Biochemist: The starting design is a nanobody against a SAV-6107-like HEPN domain-containing protein from Streptomyces.

Target: MAIDRLTEAHRCGRLYAALAALERLGEGAHHSLGRPGTRRQVSTEPRKHLTVHLWQAGRYLAAAARRGEGPAAAVVFRQLPDLLPLRRELPGEIRDPAERARFQEGVQEQEAAIGKALAEL

Nanobody: EVQLVESGGGLVQPGGSLRLSCVGSGRFSNFFSVGWYRQAPGQEPEFLARIYRKGYTVYADSVKGRFTISRDLAKSTVYLQMDYLKPEDTAVYYCNALLYGFSGEAWGQGTQVTVSS

Predicted starting complex, target first:
Amino acid sequence: MAIDRLTEAHRCGRLYAALAALERLGEGAHHSLGRPGTRRQVSTEPRKHLTVHLWQAGRYLAAAARRGEGPAAAVVFRQLPDLLPLRRELPGEIRDPAERARFQEGVQEQEAAIGKALAEL
Amino acid sequence: EVQLVESGGGLVQPGGSLRLSCVGSGRFSNFFSVGWYRQAPGQEPEFLARIYRKGYTVYADSVKGRFTISRDLAKSTVYLQMDYLKPEDTAVYYCNALLYGFSGEAWGQGTQVTVSS
């Protein structure tokens, strides 16, 4: 039970980072997911605040292509299948300090993985 | 913190050429891609070309074959070579850069290109 919640929180952090990168590539200055307020909301209530961005991933990819960021967006988009929720929905709440720490670790690890993959371009 | 400055714009006759420069300062080594856009009055900005750090390039169909993006990393400069210029290429040209980690996006102030007889 507790290990499952920590694993889910870490996975949510990774998914958040990937979707934030993809949105930034597609929306540029109009992105919302990477903003501190939105990051805080996702880190506490991922189902409520992250699900819509998962639905929008294809639109972000298309928008990125129109900005010449198609190659970068493809790199990020290809990583999404491994980050999808293992249950029917994202967790409704990330509650305690240990879970939130795992979320932040997931964010940092995924940002590093994306950076490493993009360095090949 | 990061600044981009475009230069090289001006007046040119149809069929002529110009080379634009985009010079970066500050944390330029943190850019993973640099692109060029243009905007004519009353129109939306138009993507033209983008270059990645290892040299991968992307072009909009509207300028492919006429415009060439390139870079000189030692000078922190990205170039846009524009050949066979037409009156419809008249616009303000902007460079833009995305940072690793997606922490920001930088834009230059723009340089005017006018193609006219």
């Amino acid at each position: 039970m507790a290990i499952d919640r920590l694993t889910e929180a870490h996975r949510c952090g990774r998914l958040y980072a990937a979707l934030a990168a993809l949105e930034r590539l597609g929306e540029g200055a109009h992105h919302s997911l990477g903003r501190p307020g939105t990051r805080r909301q996702v880190s506490t209530e991922p189902r409520k605040h992250l699900t819509v961005h998962l639905w929008q991933a294809g639109r972000y990819l298309a928008a990125a292509a129109r900005r010449g960021e198609g190659p970068a967006a493809a790199v990020v988009f290809r990583q999404l299948p491994d980050l999808l929720p293992l249950r029917r929905e994202l967790p409704g709440e990330i509650r305690d300090p240990a879970e939130r720490a795992r979320f932040q670790e997931g964010v940092q690890e995924q940002e590093a993985a994306i950076g490493k993959a993009l360095a090949e371009l | 913190e990061v600044q981009l400055v475009e230069s090289g714009g001006g007046l040119v006759q149809p069929g002529g050429s110009l080379r634009l420069s985009c010079v970066g300062s500050g944390r330029f080594s943190n850019f993973f891609s640099v692109g060029w856009y243009r905007q004519a009055p009353g129109q939306e900005p138009e993507f033209l070309a983008r270059i990645y750090r290892k040299g991968y390039t992307v072009y909009a169909d509207s300028v492919k074959g006429r415009f060439t993006i390139s870079r000189d990393l030692a000078k922190s400069t990205v170039y846009l070579q524009m050949d066979y210029l037409k009156p419809e290429d008249t616009a303000v040209y902007y460079c833009n850069a995305l940072l690793y980690g997606f922490s920001g996006e930088a834009w230059g102030q723009g340089t005017q290109v006018t193609v006219s007889s």

How does it sit?

Structural biologist: Its Ser33, Arg50 and Tyr52 converge on target Glu69. In CDR3, Phe102 lies against target Ala21, Arg24, Leu25 and Leu118, while Glu105 pairs with target Arg67. Numbering is sequential along each chain, not by antibody convention. All structures and binding effects here are computed, not measured.

Biochemist: What happens with Ser33 to Lys and Glu105 to Met in the nanobody?

Structural biologist: Ser33 hydrogen-bonds to target Glu69; Glu105 engages target Arg67 and the Ala29 backbone. The variant heavily underperforms the start in silico. No reliable pose emerges, possibly because both polar anchors are gone.

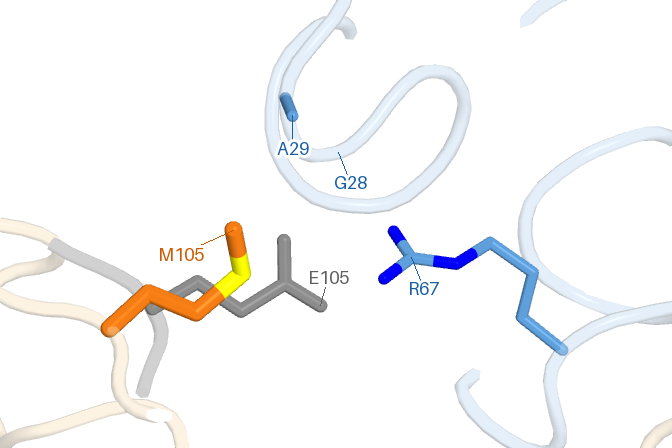
Glu105 to Met, overlaid on the earlier pose near target Ala29 and Arg67, with the old side chain gray, the new orange and the target blue. These views use one predicted model apiece and draw its polar contacts as dashes; the text follows the consensus of the predictions, so the two can differ.

Biochemist: And Tyr52 to Lys with Gly55 to Val?

Structural biologist: In CDR2, Tyr52 hydrogen-bonds to target Glu69 and the Gly68 backbone, while Gly55 grazes target Leu121. This pair falls far below the start in silico. Its placement is uncertain, so contacts cannot say why.

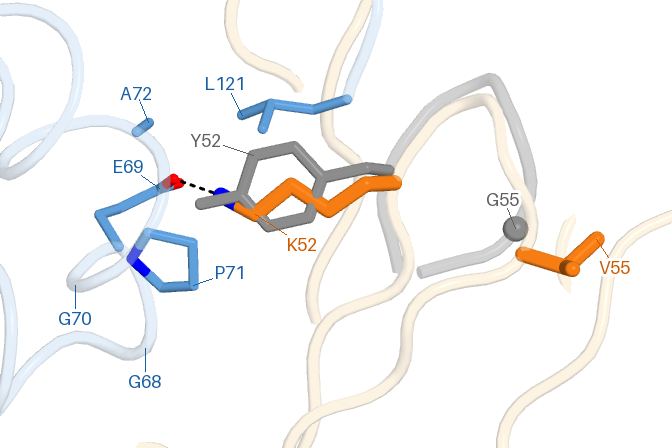
Tyr52 to Lys and Gly55 to Val near target Gly68, Glu69 and Leu121.

Biochemist: What about Arg50 to Tyr and Phe102 to Tyr?

Structural biologist: Arg50 forms a salt bridge with target Glu69, and Phe102 covers the patch around target Leu25. The variant underperforms badly in silico. There is no dependable pose; losing the charge or burying a hydroxyl could be responsible.

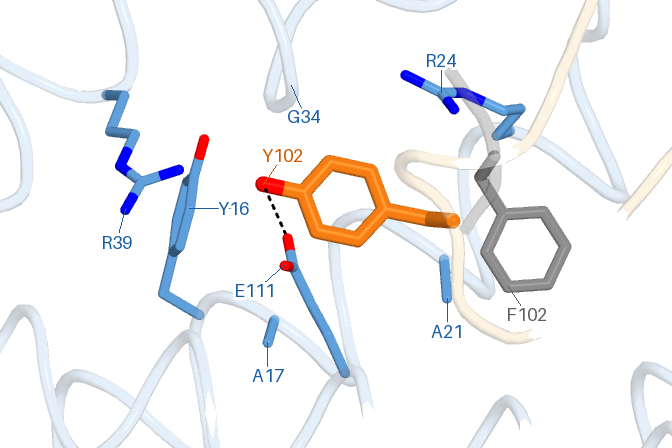
Phe102 to Tyr with target Tyr16, Ala21 and Arg24.

Biochemist: Arg50 to Asn, Tyr52 to Thr and Leu98 to Phe?

Structural biologist: All three original residues touch target Glu69. Their replacement greatly underperforms the start in silico. Asn50 hardly reaches that glutamate, Thr52 bonds to the target's Leu121 backbone, and Phe98 meets target Arg24 and Leu25. Those contacts apparently cannot replace the grip on the glutamate.

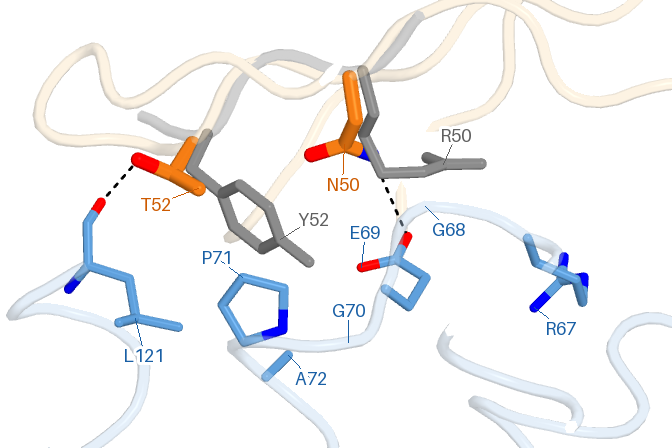
Tyr52 to Thr and Arg50 to Asn near target Glu69 and Leu121.

Biochemist: How about Tyr100 to Phe, Phe102 to Leu and Gly104 to Asp?

Structural biologist: Flanking Phe102 in CDR3, Tyr100 brushes target Gly115 and Ala119, and Gly104 brushes target Arg24. This variant outperforms the start in silico and becomes the running best. Phe100 settles against target Gly115 and Ala119, Leu102 keeps target Ala21, Leu25 and Leu118, and Asp104 stays peripheral. The nonpolar helical surface may be better matched, though no mutation can be credited alone.

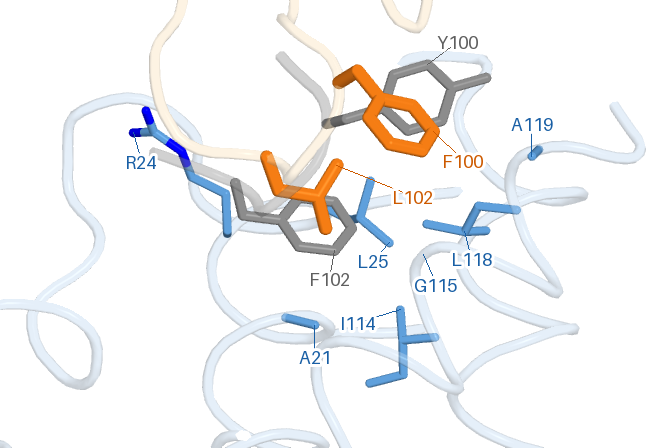
Phe102 to Leu and Tyr100 to Phe near target Leu25, Leu118 and Ala119.

Biochemist: On that background, Tyr56 to Val and Ser103 to Asp?

Structural biologist: Tyr56 rests on target Pro71, and Ser103's backbone bonds to target Arg24. The pair outperforms the running best in silico, and both are carried forward. Val56 keeps the proline contact and adds packing and a backbone hydrogen bond with target Leu121, while Asp103 only skims the arginine. The closer fit at the target's chain end may explain the gain.

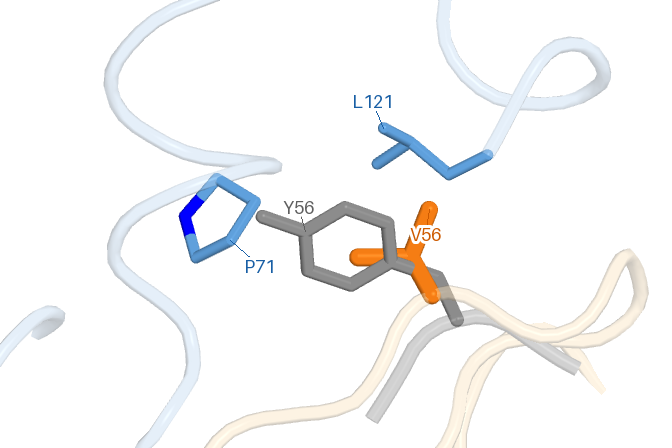
Tyr56 to Val beside target Pro71 and Leu121.

Biochemist: What do Leu98 to Lys and Leu99 to Met do?

Structural biologist: Leu98 now lightly touches target Arg24, Leu25 and Glu69; Leu99 has no lasting contact. In silico, the variant underperforms the running best. Lys98 pairs with target Glu69 but approaches target Arg67, so repulsion may offset the new bridge. Met99 stays unengaged.

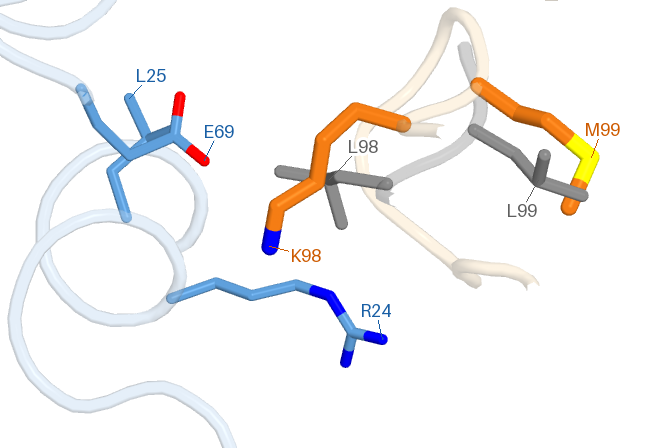
Leu98 to Lys and Leu99 to Met near target Arg24, Leu25 and Glu69.

Biochemist: And Leu98 to Lys with Phe100 to Leu and Leu102 to Pro?

Structural biologist: Leu98 is marginal, but Phe100 and Leu102 both contact target Leu118, and Leu102's backbone bonds to target Arg24. This combination underperforms in silico. Lys98 bridges to target Glu69 and Leu100 meets target Gly115, but Pro102 disengages, plausibly because proline lacks both leucine's reach and a backbone NH.

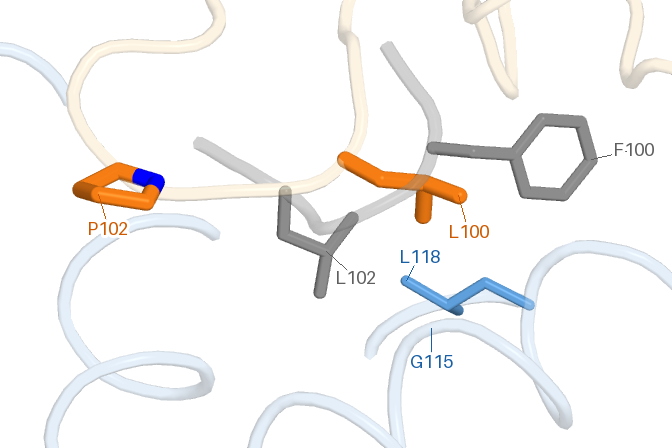
Leu102 to Pro and Phe100 to Leu near target Gly115 and Leu118, with the old binder overlaid on the new pose.

Biochemist: Phe32 to Arg and Gly101 to Asn?

Structural biologist: Phe32, in CDR1, lies against target Ala72, Leu118 and Leu121; Gly101 has no steady partner. The result is roughly a tie in silico, so the running best stays. Arg32 pairs with target Glu69 while Ser33 and Arg50 lose their bonds to it, suggesting an even trade. Asn101 adds no stable contact.

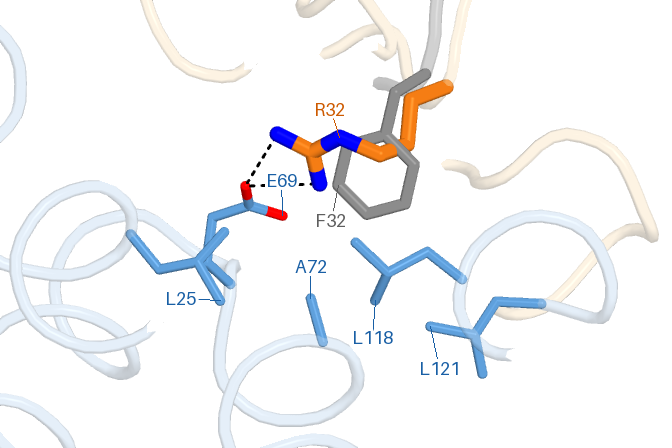
Phe32 to Arg near target Glu69, Ala72 and Leu118.

Biochemist: What of Tyr52 to Phe with Leu98 to Lys?

Structural biologist: Tyr52 hydrogen-bonds to target Gly68 and Glu69, whereas Leu98 only grazes the target. The variant underperforms by a wide margin in silico. Phe52 retains most packing but neither bond, and Lys98 again sits by target Glu69 and Arg67. The hydroxyl probably matters, although the lysine may share the blame.

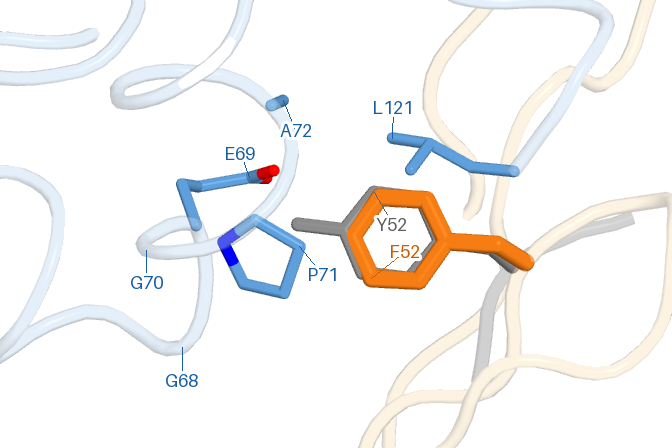
Tyr52 to Phe near target Gly68, Glu69 and Pro71.

Biochemist: Ser33 to Gly and Arg50 to Lys?

Structural biologist: Both originals hold target Glu69, and Arg50 also bonds to the target's Arg67 backbone. In silico, this severely underperforms the running best. Gly33 loses contact; Lys50 keeps the salt bridge without the backbone bond. Charge alone seems insufficient to sustain this network.

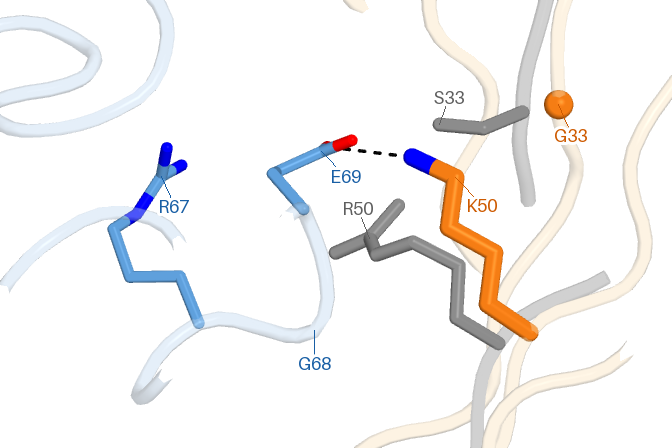
Arg50 to Lys and Ser33 to Gly near target Arg67, Gly68 and Glu69.

Biochemist: How do Leu98 to Asp and Asp103 to Glu fare?

Structural biologist: Both existing residues just skim the target, near its Arg24. The variant comes out about level in silico and is not kept. Asp98 approaches the like-charged target Glu69, while Glu103's backbone bonds to target Arg24; the effects may cancel.

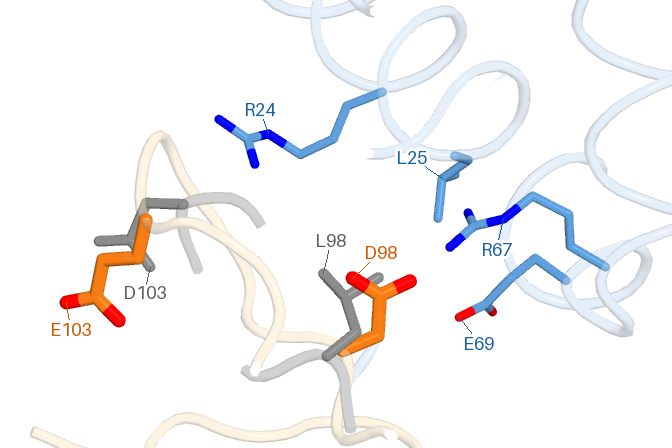
Leu98 to Asp and Asp103 to Glu near target Arg24 and Glu69.

Biochemist: Tyr52 to Leu and Glu105 to Asp?

Structural biologist: Tyr52 holds target Gly68 and Glu69, and Glu105 pairs with target Arg67. Together the mutations underperform sharply in silico. Asp105 bridges to target Arg24 and Arg67, but Leu52 makes no hydrogen bonds, and Leu102 slips off target Ala21 and Leu25. Those losses likely outweigh the added pairing.

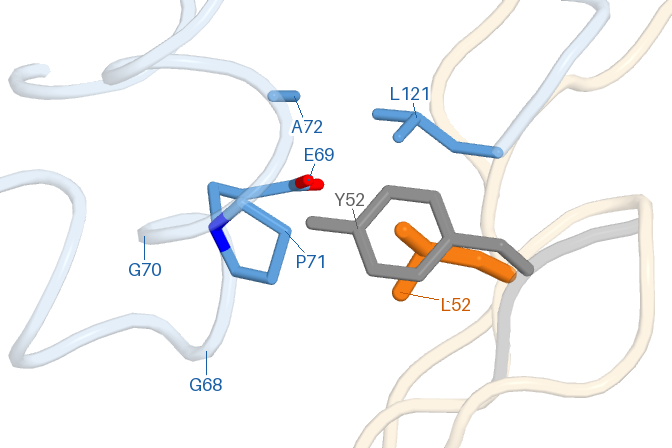
Tyr52 to Leu near target Glu69, Pro71 and Leu121.

Biochemist: And Tyr52 to Ser with Val56 to Thr?

Structural biologist: Both current residues lean on target Pro71 and Leu121. The variant underperforms the running best in silico. Ser52 bonds to the target's Leu121 backbone instead of its Gly68 and Glu69, and Thr56 barely maintains contact. Serine is presumably too short to replace tyrosine.

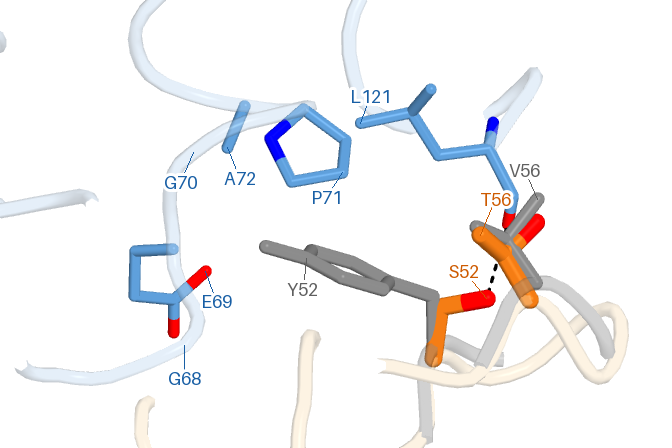
Tyr52 to Ser and Val56 to Thr near target Glu69, Pro71 and Leu121.

Biochemist: Ser33 to Ala with Tyr52 to Thr?

Structural biologist: Each original hydroxyl bonds to target Glu69. In silico, the variant underperforms drastically. It finds no convincing pose, perhaps because that glutamate loses both partners.

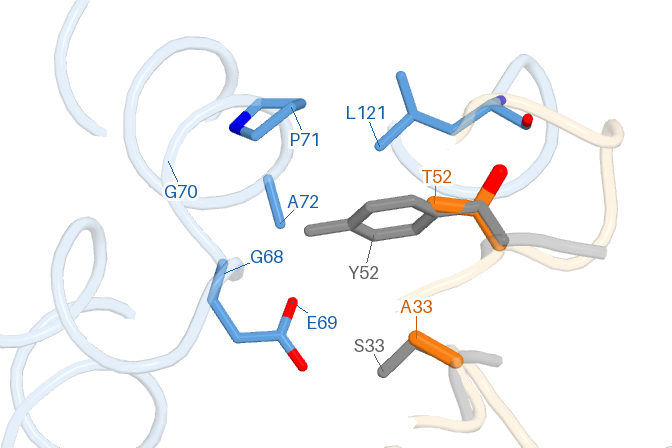
Tyr52 to Thr and Ser33 to Ala, overlaid on the earlier pose near target Gly68 and Glu69.

Biochemist: What about Ser33 to Gly and Asp104 to Gly?

Structural biologist: Ser33 bonds to target Glu69, and Asp104 brushes target Arg24. This strongly underperforms the running best in silico. Gly104 remains peripheral, Gly33 disengages, and Arg50 loses its bond to the target's Arg67 backbone. Ser33 may organize its neighbours, though added loop flexibility could also hurt.

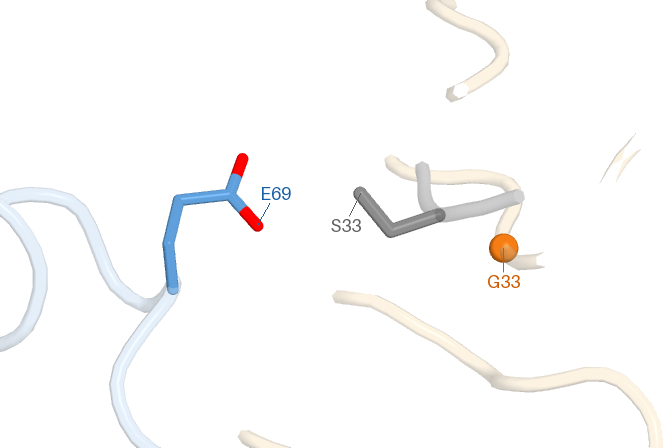
Ser33 to Gly beside target Glu69.

Biochemist: Which design is best overall?

Structural biologist: The one carrying Tyr56 to Val, Tyr100 to Phe, Phe102 to Leu, Ser103 to Asp and Gly104 to Asp. It outperforms the start in silico, with a confidently predicted interface.

Final design: EVQLVESGGGLVQPGGSLRLSCVGSGRFSNFFSVGWYRQAPGQEPEFLARIYRKGVTVYADSVKGRFTISRDLAKSTVYLQMDYLKPEDTAVYYCNALLFGLDDEAWGQGTQVTVSS

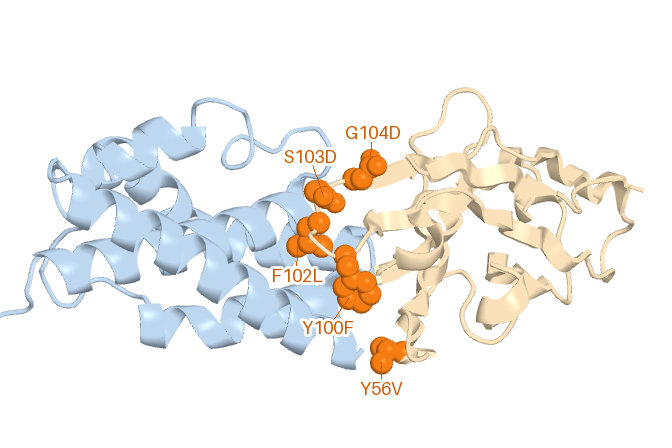
The final complex, with the target pale blue, the binder pale orange and the changed side chains as orange spheres.

Biochemist: So what does this target want from a binder?

Structural biologist: The predictions favor a polar network around target Glu69 and the adjoining backbone: a small hydroxyl at binder position 33, arginine at 50 and tyrosine at 52, with binder Glu105 pairing with target Arg67.

Around that, they favor nonpolar packing: binder Val56 on target Pro71 and Leu121, and binder Phe100 and Leu102 on the helices bearing target Leu25 and Leu118. Binder Phe47 and Val58 cover target Gly68, though neither is varied. Binder positions 32 and 103 appear more tolerant.

They disfavor replacing binder Ser33, Arg50 or Tyr52, even conservatively, and variants with lysine at 98 or proline at 102. Since the mutations always come in groups, these assignments are inferences, but an extra salt bridge repeatedly fails to improve predicted binding when existing hydrogen bonds are lost.